User: How does this starting nanobody sit on its target, the CheW protein from Burkholderiales?

Target sequence: MSKSAEFITFYLGDFFFGIIATDVMELNRDLKITPVPKSPKTIRGIVNLRGEIVPAINMHERFKLDSSCPEDGSISIILQSGNLTIAALVDDVGEIIALHQDTFEPPPKNFPETSKELIVGVHKLPNRLLLIVDAKRIASDLTQPQYLHQPEQALLALQQ

Starting nanobody: QVQLVESGGGLVQAGGSLRLSCTASGYKFFFYTMAWYRQAPGKERELVAAIDKDGKTNYADSVKGRFTISRDNTKNTVSLQMDSLKPEDTAVYYCNAVAKVELSGEEKNFWGQGTQVTVSS

Computed backbone of the complex, before any changes:
Amino acid sequence: MSKSAEFITFYLGDFFFGIIATDVMELNRDLKITPVPKSPKTIRGIVNLRGEIVPAINMHERFKLDSSCPEDGSISIILQSGNLTIAALVDDVGEIIALHQDTFEPPPKNFPETSKELIVGVHKLPNRLLLIVDAKRIASDLTQPQYLHQPEQALLALQQ
Amino acid sequence: QVQLVESGGGLVQAGGSLRLSCTASGYKFFFYTMAWYRQAPGKERELVAAIDKDGKTNYADSVKGRFTISRDNTKNTVSLQMDSLKPEDTAVYYCNAVAKVELSGEEKNFWGQGTQVTVSS
């Protein structure tokens, strides 16, 4: 990524994030999330996206933030990484922004260590940092192998 | 690339109502400010109503209180409810989708083919 690319921007509490637009399939304000018993805290549940069962990721938990997403105000960003589709639950969506790869810097030292692995880079804006992430890192280590070996939980959740 | 398809136009008597619909396909509808423009014969195209990605609306003074714009991001549609129609509302109505890309100055801008609205006395 040596050239300018378009990024979709979003908010989690006081943090501002960007993700490359080609990882984003759609945005939705009103998806119904079905809770899944015994799921990790990072999984708020599943959504039925036109017949496909997609895990809904609590992004505050994924990034280990002390804040929480408003339950009645969250927005779903539908992300694609390879064959994996996820619904990332965020607080709000910002504007599309064009960024050059060569203007990214390493994550700042004071960023929570468990979350630094999720950050591809940062970009300085006049009054804040823009944190660059991608769908692959967000989806990594989310109990997907666990879901693939436990189809009964997904089916039981759909019955509720 | 976005394709916009309008529907709901037609002939109506003054004082009547019509509901226009515009369906977007092939792109990320959520990011666009959606708008309705109209153009009467011999006049310039003018903004009628707009609704941004956050649901904030803007109306031309000539239609305030009579027209209502709304959007449904699940169905990728924007609608214009037109009540208390007047002969002066007769025009071709066009659906429009616009998004600015920050830091580049680029603007994505798409138009539908238009639908005729005719209000008879």

Expert: Every structure here, like every gain, loss or unchanged result, is a computational estimate rather than a measurement. Numbering runs sequentially along each chain, without an antibody scheme.

In the nanobody's CDR1, Phe30 rests on target Leu27, Arg29 and Val93, and Phe31 on Ile8, Leu27, Val93 and Ile96. In CDR2, Lys53 and Asp54 form salt bridges with target Glu95 and Arg29, respectively. CDR3 residues Val101, Glu102 and Leu103 follow the target strand from Glu95 to Ala98, with Glu102 hydrogen-bonding to it backbone to backbone. Nanobody Lys108 pairs with target Glu6.

User: What does F30Q/K108R do?

Expert: It is predicted to be strongly deleterious. The mutant has no reliable pose, so its contacts are unknown. Arginine keeps the charge that pairs with target Glu6, whereas glutamine puts a polar amide where a ring covers target Leu27 and Val93. That may be the costlier replacement, though the two are not separated.

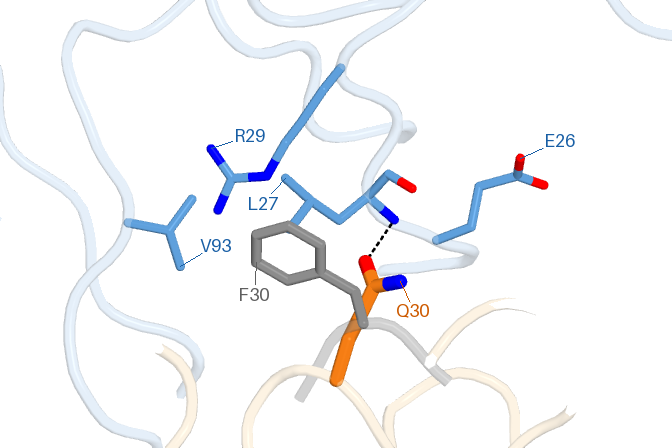
F30Q beside target Glu26, Leu27, Arg29 and Val93, with the old side chain gray, the new one orange and target residues blue. These views use one predicted model apiece and draw its polar contacts as dashes; the text follows the consensus of the predictions, so the two can differ.

User: And K100R/E102R/E106R in CDR3?

Expert: This mutant scores below the parent sequence, still the starting design, and cannot be placed with confidence. Nanobody Lys100 only grazes target Ile96, Glu102 lies on the strand, and Glu106 sits near the like-charged target Glu6. Reversing that last charge looks sensible, but any benefit is hidden in the combination.

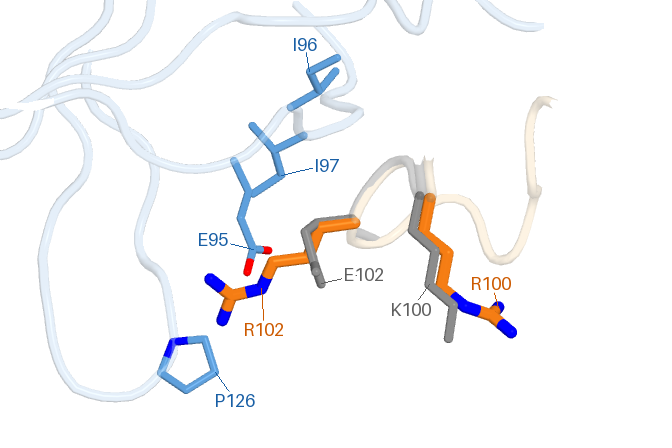
E102R and K100R with target Glu95, Ile96, Ile97 and Pro126.

User: How about V101L/E102Q?

Expert: It ranks lower, again without a dependable pose. In the parent sequence, Val101 nestles against target Glu6 and Ile96 through Ala98. Leucine branches farther from the backbone and is less inclined to form strands, which might disturb the pairing next door, although E102Q could also contribute.

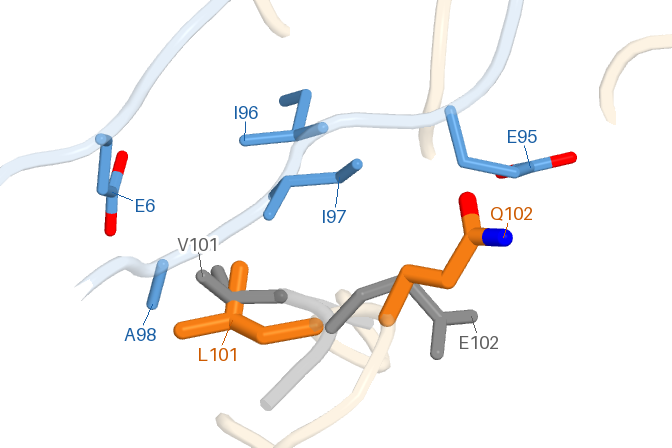
E102Q and V101L with target Glu6 and Glu95 through Ala98.

User: What happens with K53R/V101I?

Expert: The pair is predicted to be beneficial, and this mutant becomes the parent sequence. Nanobody Ile101 keeps valine's contacts and, like valine, branches at the beta carbon. Arg53 retains the salt bridge to target Glu95 and trades lysine's backbone hydrogen bond to Arg29 for bonds to the backbone of Val93 and Gly94. Its broad guanidinium group may offer enough to offset lying near the positive target Arg29, but neither replacement appears alone.

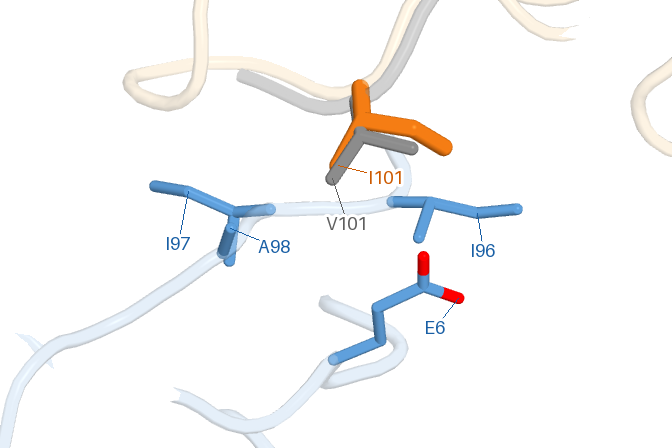
V101I with target Glu6, Ile96, Ile97 and Ala98.

User: How does Y27K/E102R compare?

Expert: It scores below the parent sequence. Nanobody Tyr27 hardly reaches target Glu6, while Lys27 lies against Met25. Arg102 keeps the strand pairing and turns repulsion from target Glu95 into a salt bridge, but nanobody Arg53 loses its own bridge to that glutamate. The arginines may be competing for one partner.

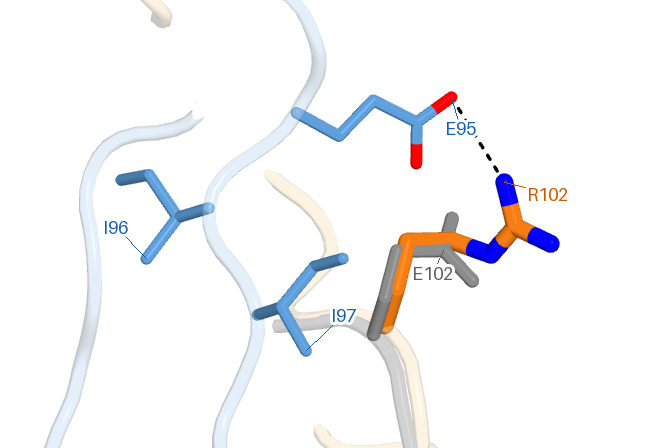
E102R with target Glu95, Ile96 and Ile97.

User: And Y27K/D54S/E102G?

Expert: That mutant ranks far lower. Lys27 again meets target Met25, but Ser54 gives up the salt bridge to target Arg29. Gly102 loses the packing on target Glu95 and Ile97 and the backbone bond to Ala98, keeping the one to Ile96. Nanobody Leu103 picks up target Leu125, and Arg53 no longer neighbors Arg29. A lost charge pair and a looser strand plausibly outweigh those gains.

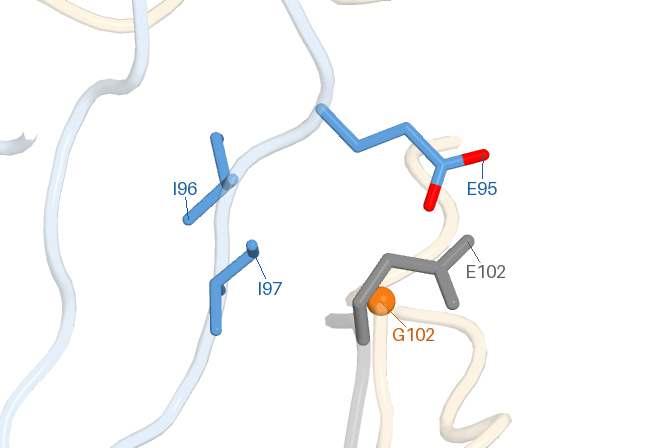
E102G with target Glu95, Ile96 and Ile97.

User: What about F30T/S104G?

Expert: The predicted effect is strongly deleterious, and no trustworthy pose emerges. Nanobody Ser104 only brushes target Ala98, whereas Phe30 spans Leu27, Arg29 and Val93. Threonine probably cannot cover that patch, which fits the glutamine result, though glycine might also loosen CDR3.

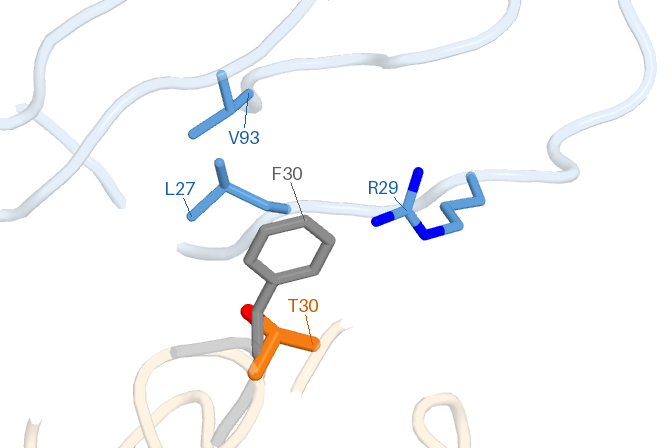
F30T, overlaid on the parent sequence's pose, with target Leu27, Arg29 and Val93.

User: Where does R53K/D54Y/A99L land?

Expert: Below the parent sequence in score. Nanobody Leu99 reaches target Ile96, where alanine has no steady contact. However, Lys53 keeps its bonds to target Gly94 and Glu95 while losing Val93, and Tyr54 merely skims Val93 in place of the salt bridge to Arg29. Nanobody Phe30 also slips off Arg29. As with serine at 54, the missing negative charge may matter.

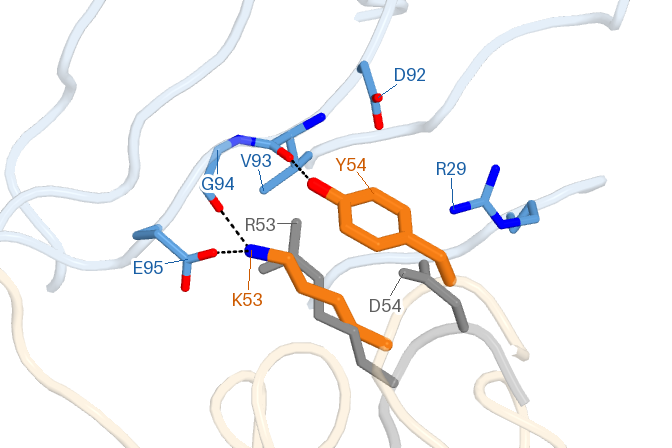
R53K and D54Y with target Arg29 and Asp92 through Glu95.

User: What does Y27R/A99L give?

Expert: It scores above the parent sequence, so both replacements carry forward. Nanobody Arg27 exchanges tyrosine's faint touch on target Glu6 for packing on Met25 and a hydrogen bond to the Thr22 backbone. Lysine shows the packing without that bond, so arginine's reach may help. Leu99 only grazes target Ile96, and its share is uncertain.

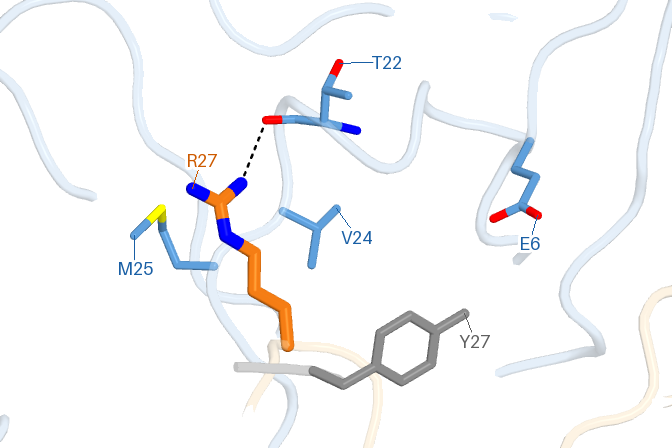
Y27R with target Glu6, Thr22, Val24 and Met25.

User: And I101V/E102V/L103G?

Expert: This mutant ranks higher and becomes the parent sequence. Nanobody Val102 keeps the packing on target Glu95 and Ile97 and the backbone bonds to Ile96 and Ala98, without placing a negative charge beside Glu95. Val101 trades target Ile97 for Glu6, and Gly103 leaves Ile97, just brushing Ala98. An uncharged, strand-favoring residue at 102 may be worth more than the lost packing, though all three replacements share the result.

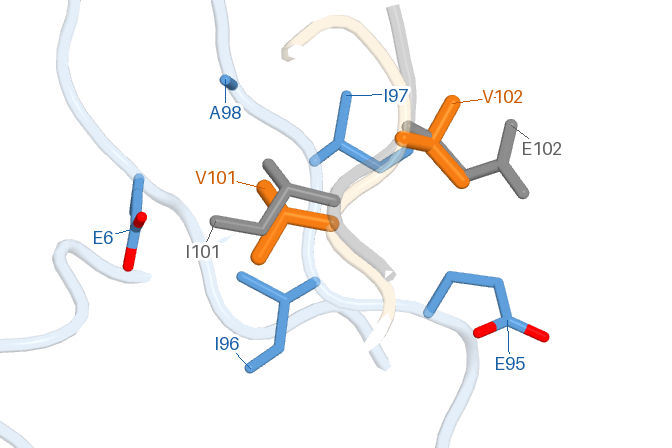
E102V and I101V with target Glu6 and Glu95 through Ala98.

User: What comes of L99F/V102I?

Expert: It is predicted to be neutral, so the parent sequence stays. Nanobody Ile102 reproduces valine's contacts, Phe99 sits more fully on target Ile96, and Phe31 gains contact with target Glu95. The extra bulk seems tolerated but brings no clear advantage.

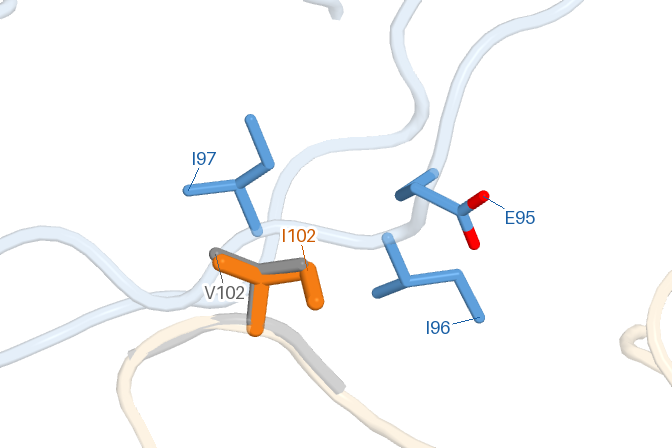
V102I with target Glu95, Ile96 and Ile97.

User: How does R27Y/R53K fare?

Expert: It scores far below the parent sequence. Nanobody Tyr27 abandons target Thr22 and Met25 to lie on Ile8, Val24, Glu26 and Leu27. Lys53 lacks arginine's bonds to the target's Val93 and Gly94 backbone. Although nanobody Val101 regains target Ile97, Lys28 comes off Ile96 and framework Thr74 loses a hydrogen bond to Asn28. The arginines' backbone bonds may hold the pose in a way the new packing cannot.

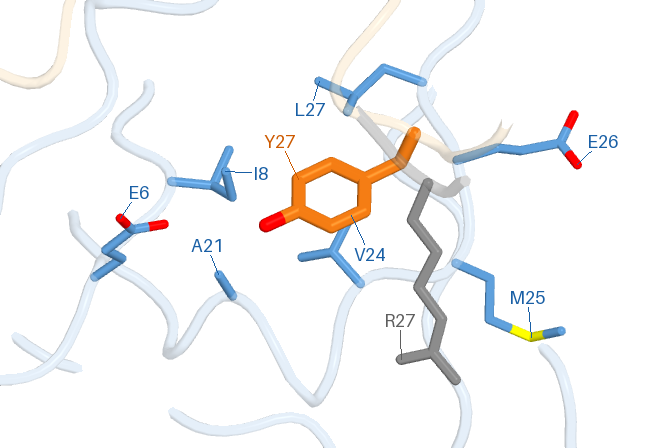
R27Y with target Glu6, Ile8, Ala21 and Val24 through Leu27.

User: What about K28L/F31W?

Expert: This pair is predicted to be deleterious. Nanobody Leu28 touches target Ile8 but forfeits lysine's salt bridge to Glu6 and packing on Ile96. Trp31 keeps most of phenylalanine's partners, swapping target Val93 for Val24. Nanobody Arg27 gains a bond to the Ala21 backbone and Leu99 settles on Ile96, while Phe30 loses target Ile75 and Thr74 loses Asn28. The lost charge, a shift caused by the larger ring, or both could be responsible.

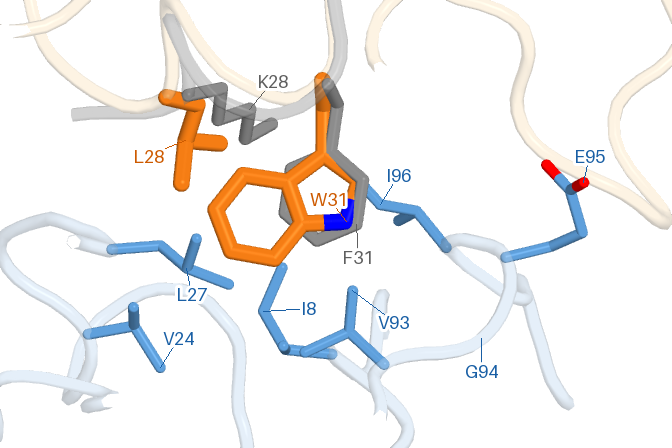
F31W and K28L with target Ile8, Val24, Leu27 and Val93 through Ile96.

User: And R27Y/V101F?

Expert: The mutant ranks much lower, with no convincing pose. Tyrosine again removes the arginine that bonds to target Thr22. Phenylalanine may also fit poorly where nanobody Val101 meets target Glu6, Ile96 and Ala98, echoing the leucine mutant, but there are no new contacts to confirm it.

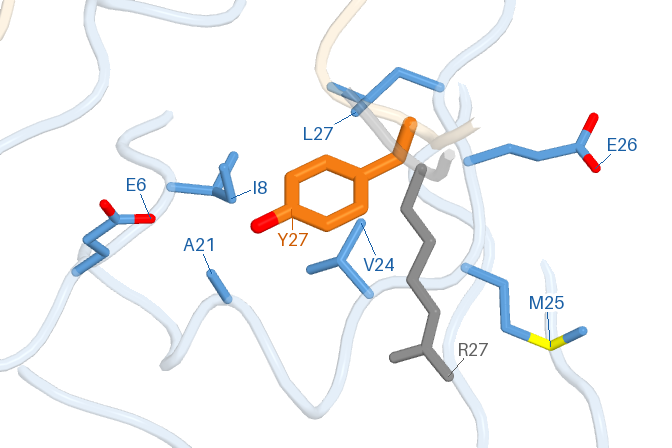
R27Y with target Glu6, Ile8, Ala21 and Val24 through Leu27.

User: What does F31H/R53F do?

Expert: It is predicted to be highly deleterious, and its placement is unresolved. Histidine brings polarity to the greasy patch of target Ile8, Leu27, Val93 and Ile96, while a phenylalanine side chain cannot donate hydrogen bonds to the Val93 and Gly94 backbone. Either could explain the drop.

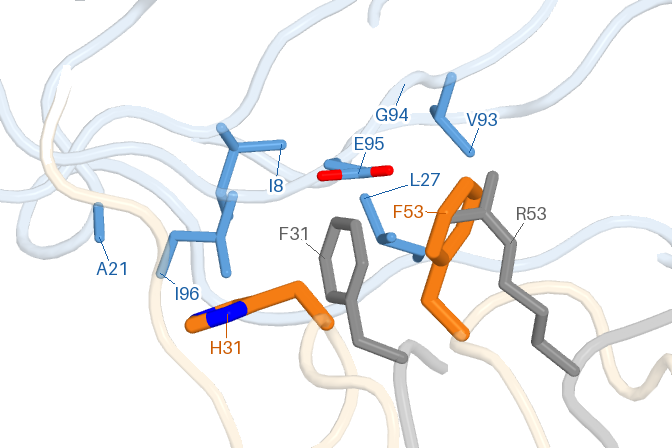
F31H and R53F with target Ile8, Ala21, Leu27 and Val93 through Ile96.

User: Which design comes out best overall?

Expert: The one carrying Y27R/K53R/A99L/E102V/L103G, with position 101 back at valine. It ranks far higher than the start, though its predicted interface is only moderately confident and real binding is unknown.

Final nanobody: QVQLVESGGGLVQAGGSLRLSCTASGRKFFFYTMAWYRQAPGKERELVAAIDRDGKTNYADSVKGRFTISRDNTKNTVSLQMDSLKPEDTAVYYCNAVLKVVGSGEEKNFWGQGTQVTVSS

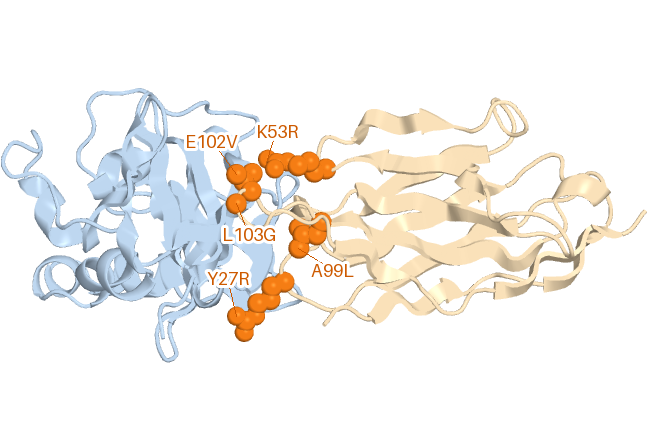
The whole final complex, with the target pale blue, the nanobody pale orange and side chains that differ from the start as orange spheres.

User: So what does this target want from a binder?

Expert: The predictions favor phenylalanines at nanobody positions 30 and 31, covering the hydrophobic patch around target Leu27, Val93 and Ile96. They also favor beta-branched hydrophobic residues, valine or isoleucine, at 101 and 102, where CDR3 pairs with the target backbone at Ile96 and Ala98.

Around that core, the preferred design has Arg27 bonding to the target backbone at Thr22, and Arg53 doing so at Val93 and Gly94. Nanobody Lys28 and Asp54 complement target Glu6 and Arg29, and framework Thr74 bonds to Asn28 and Arg50.

The predictions argue against polar residues at 30 or 31, tryptophan at 31, leucine or phenylalanine at 101, and glycine or a charge at 102. They also discourage giving up either arginine or the charges at 28 and 54. Since every mutant combines replacements, these preferences remain inferences.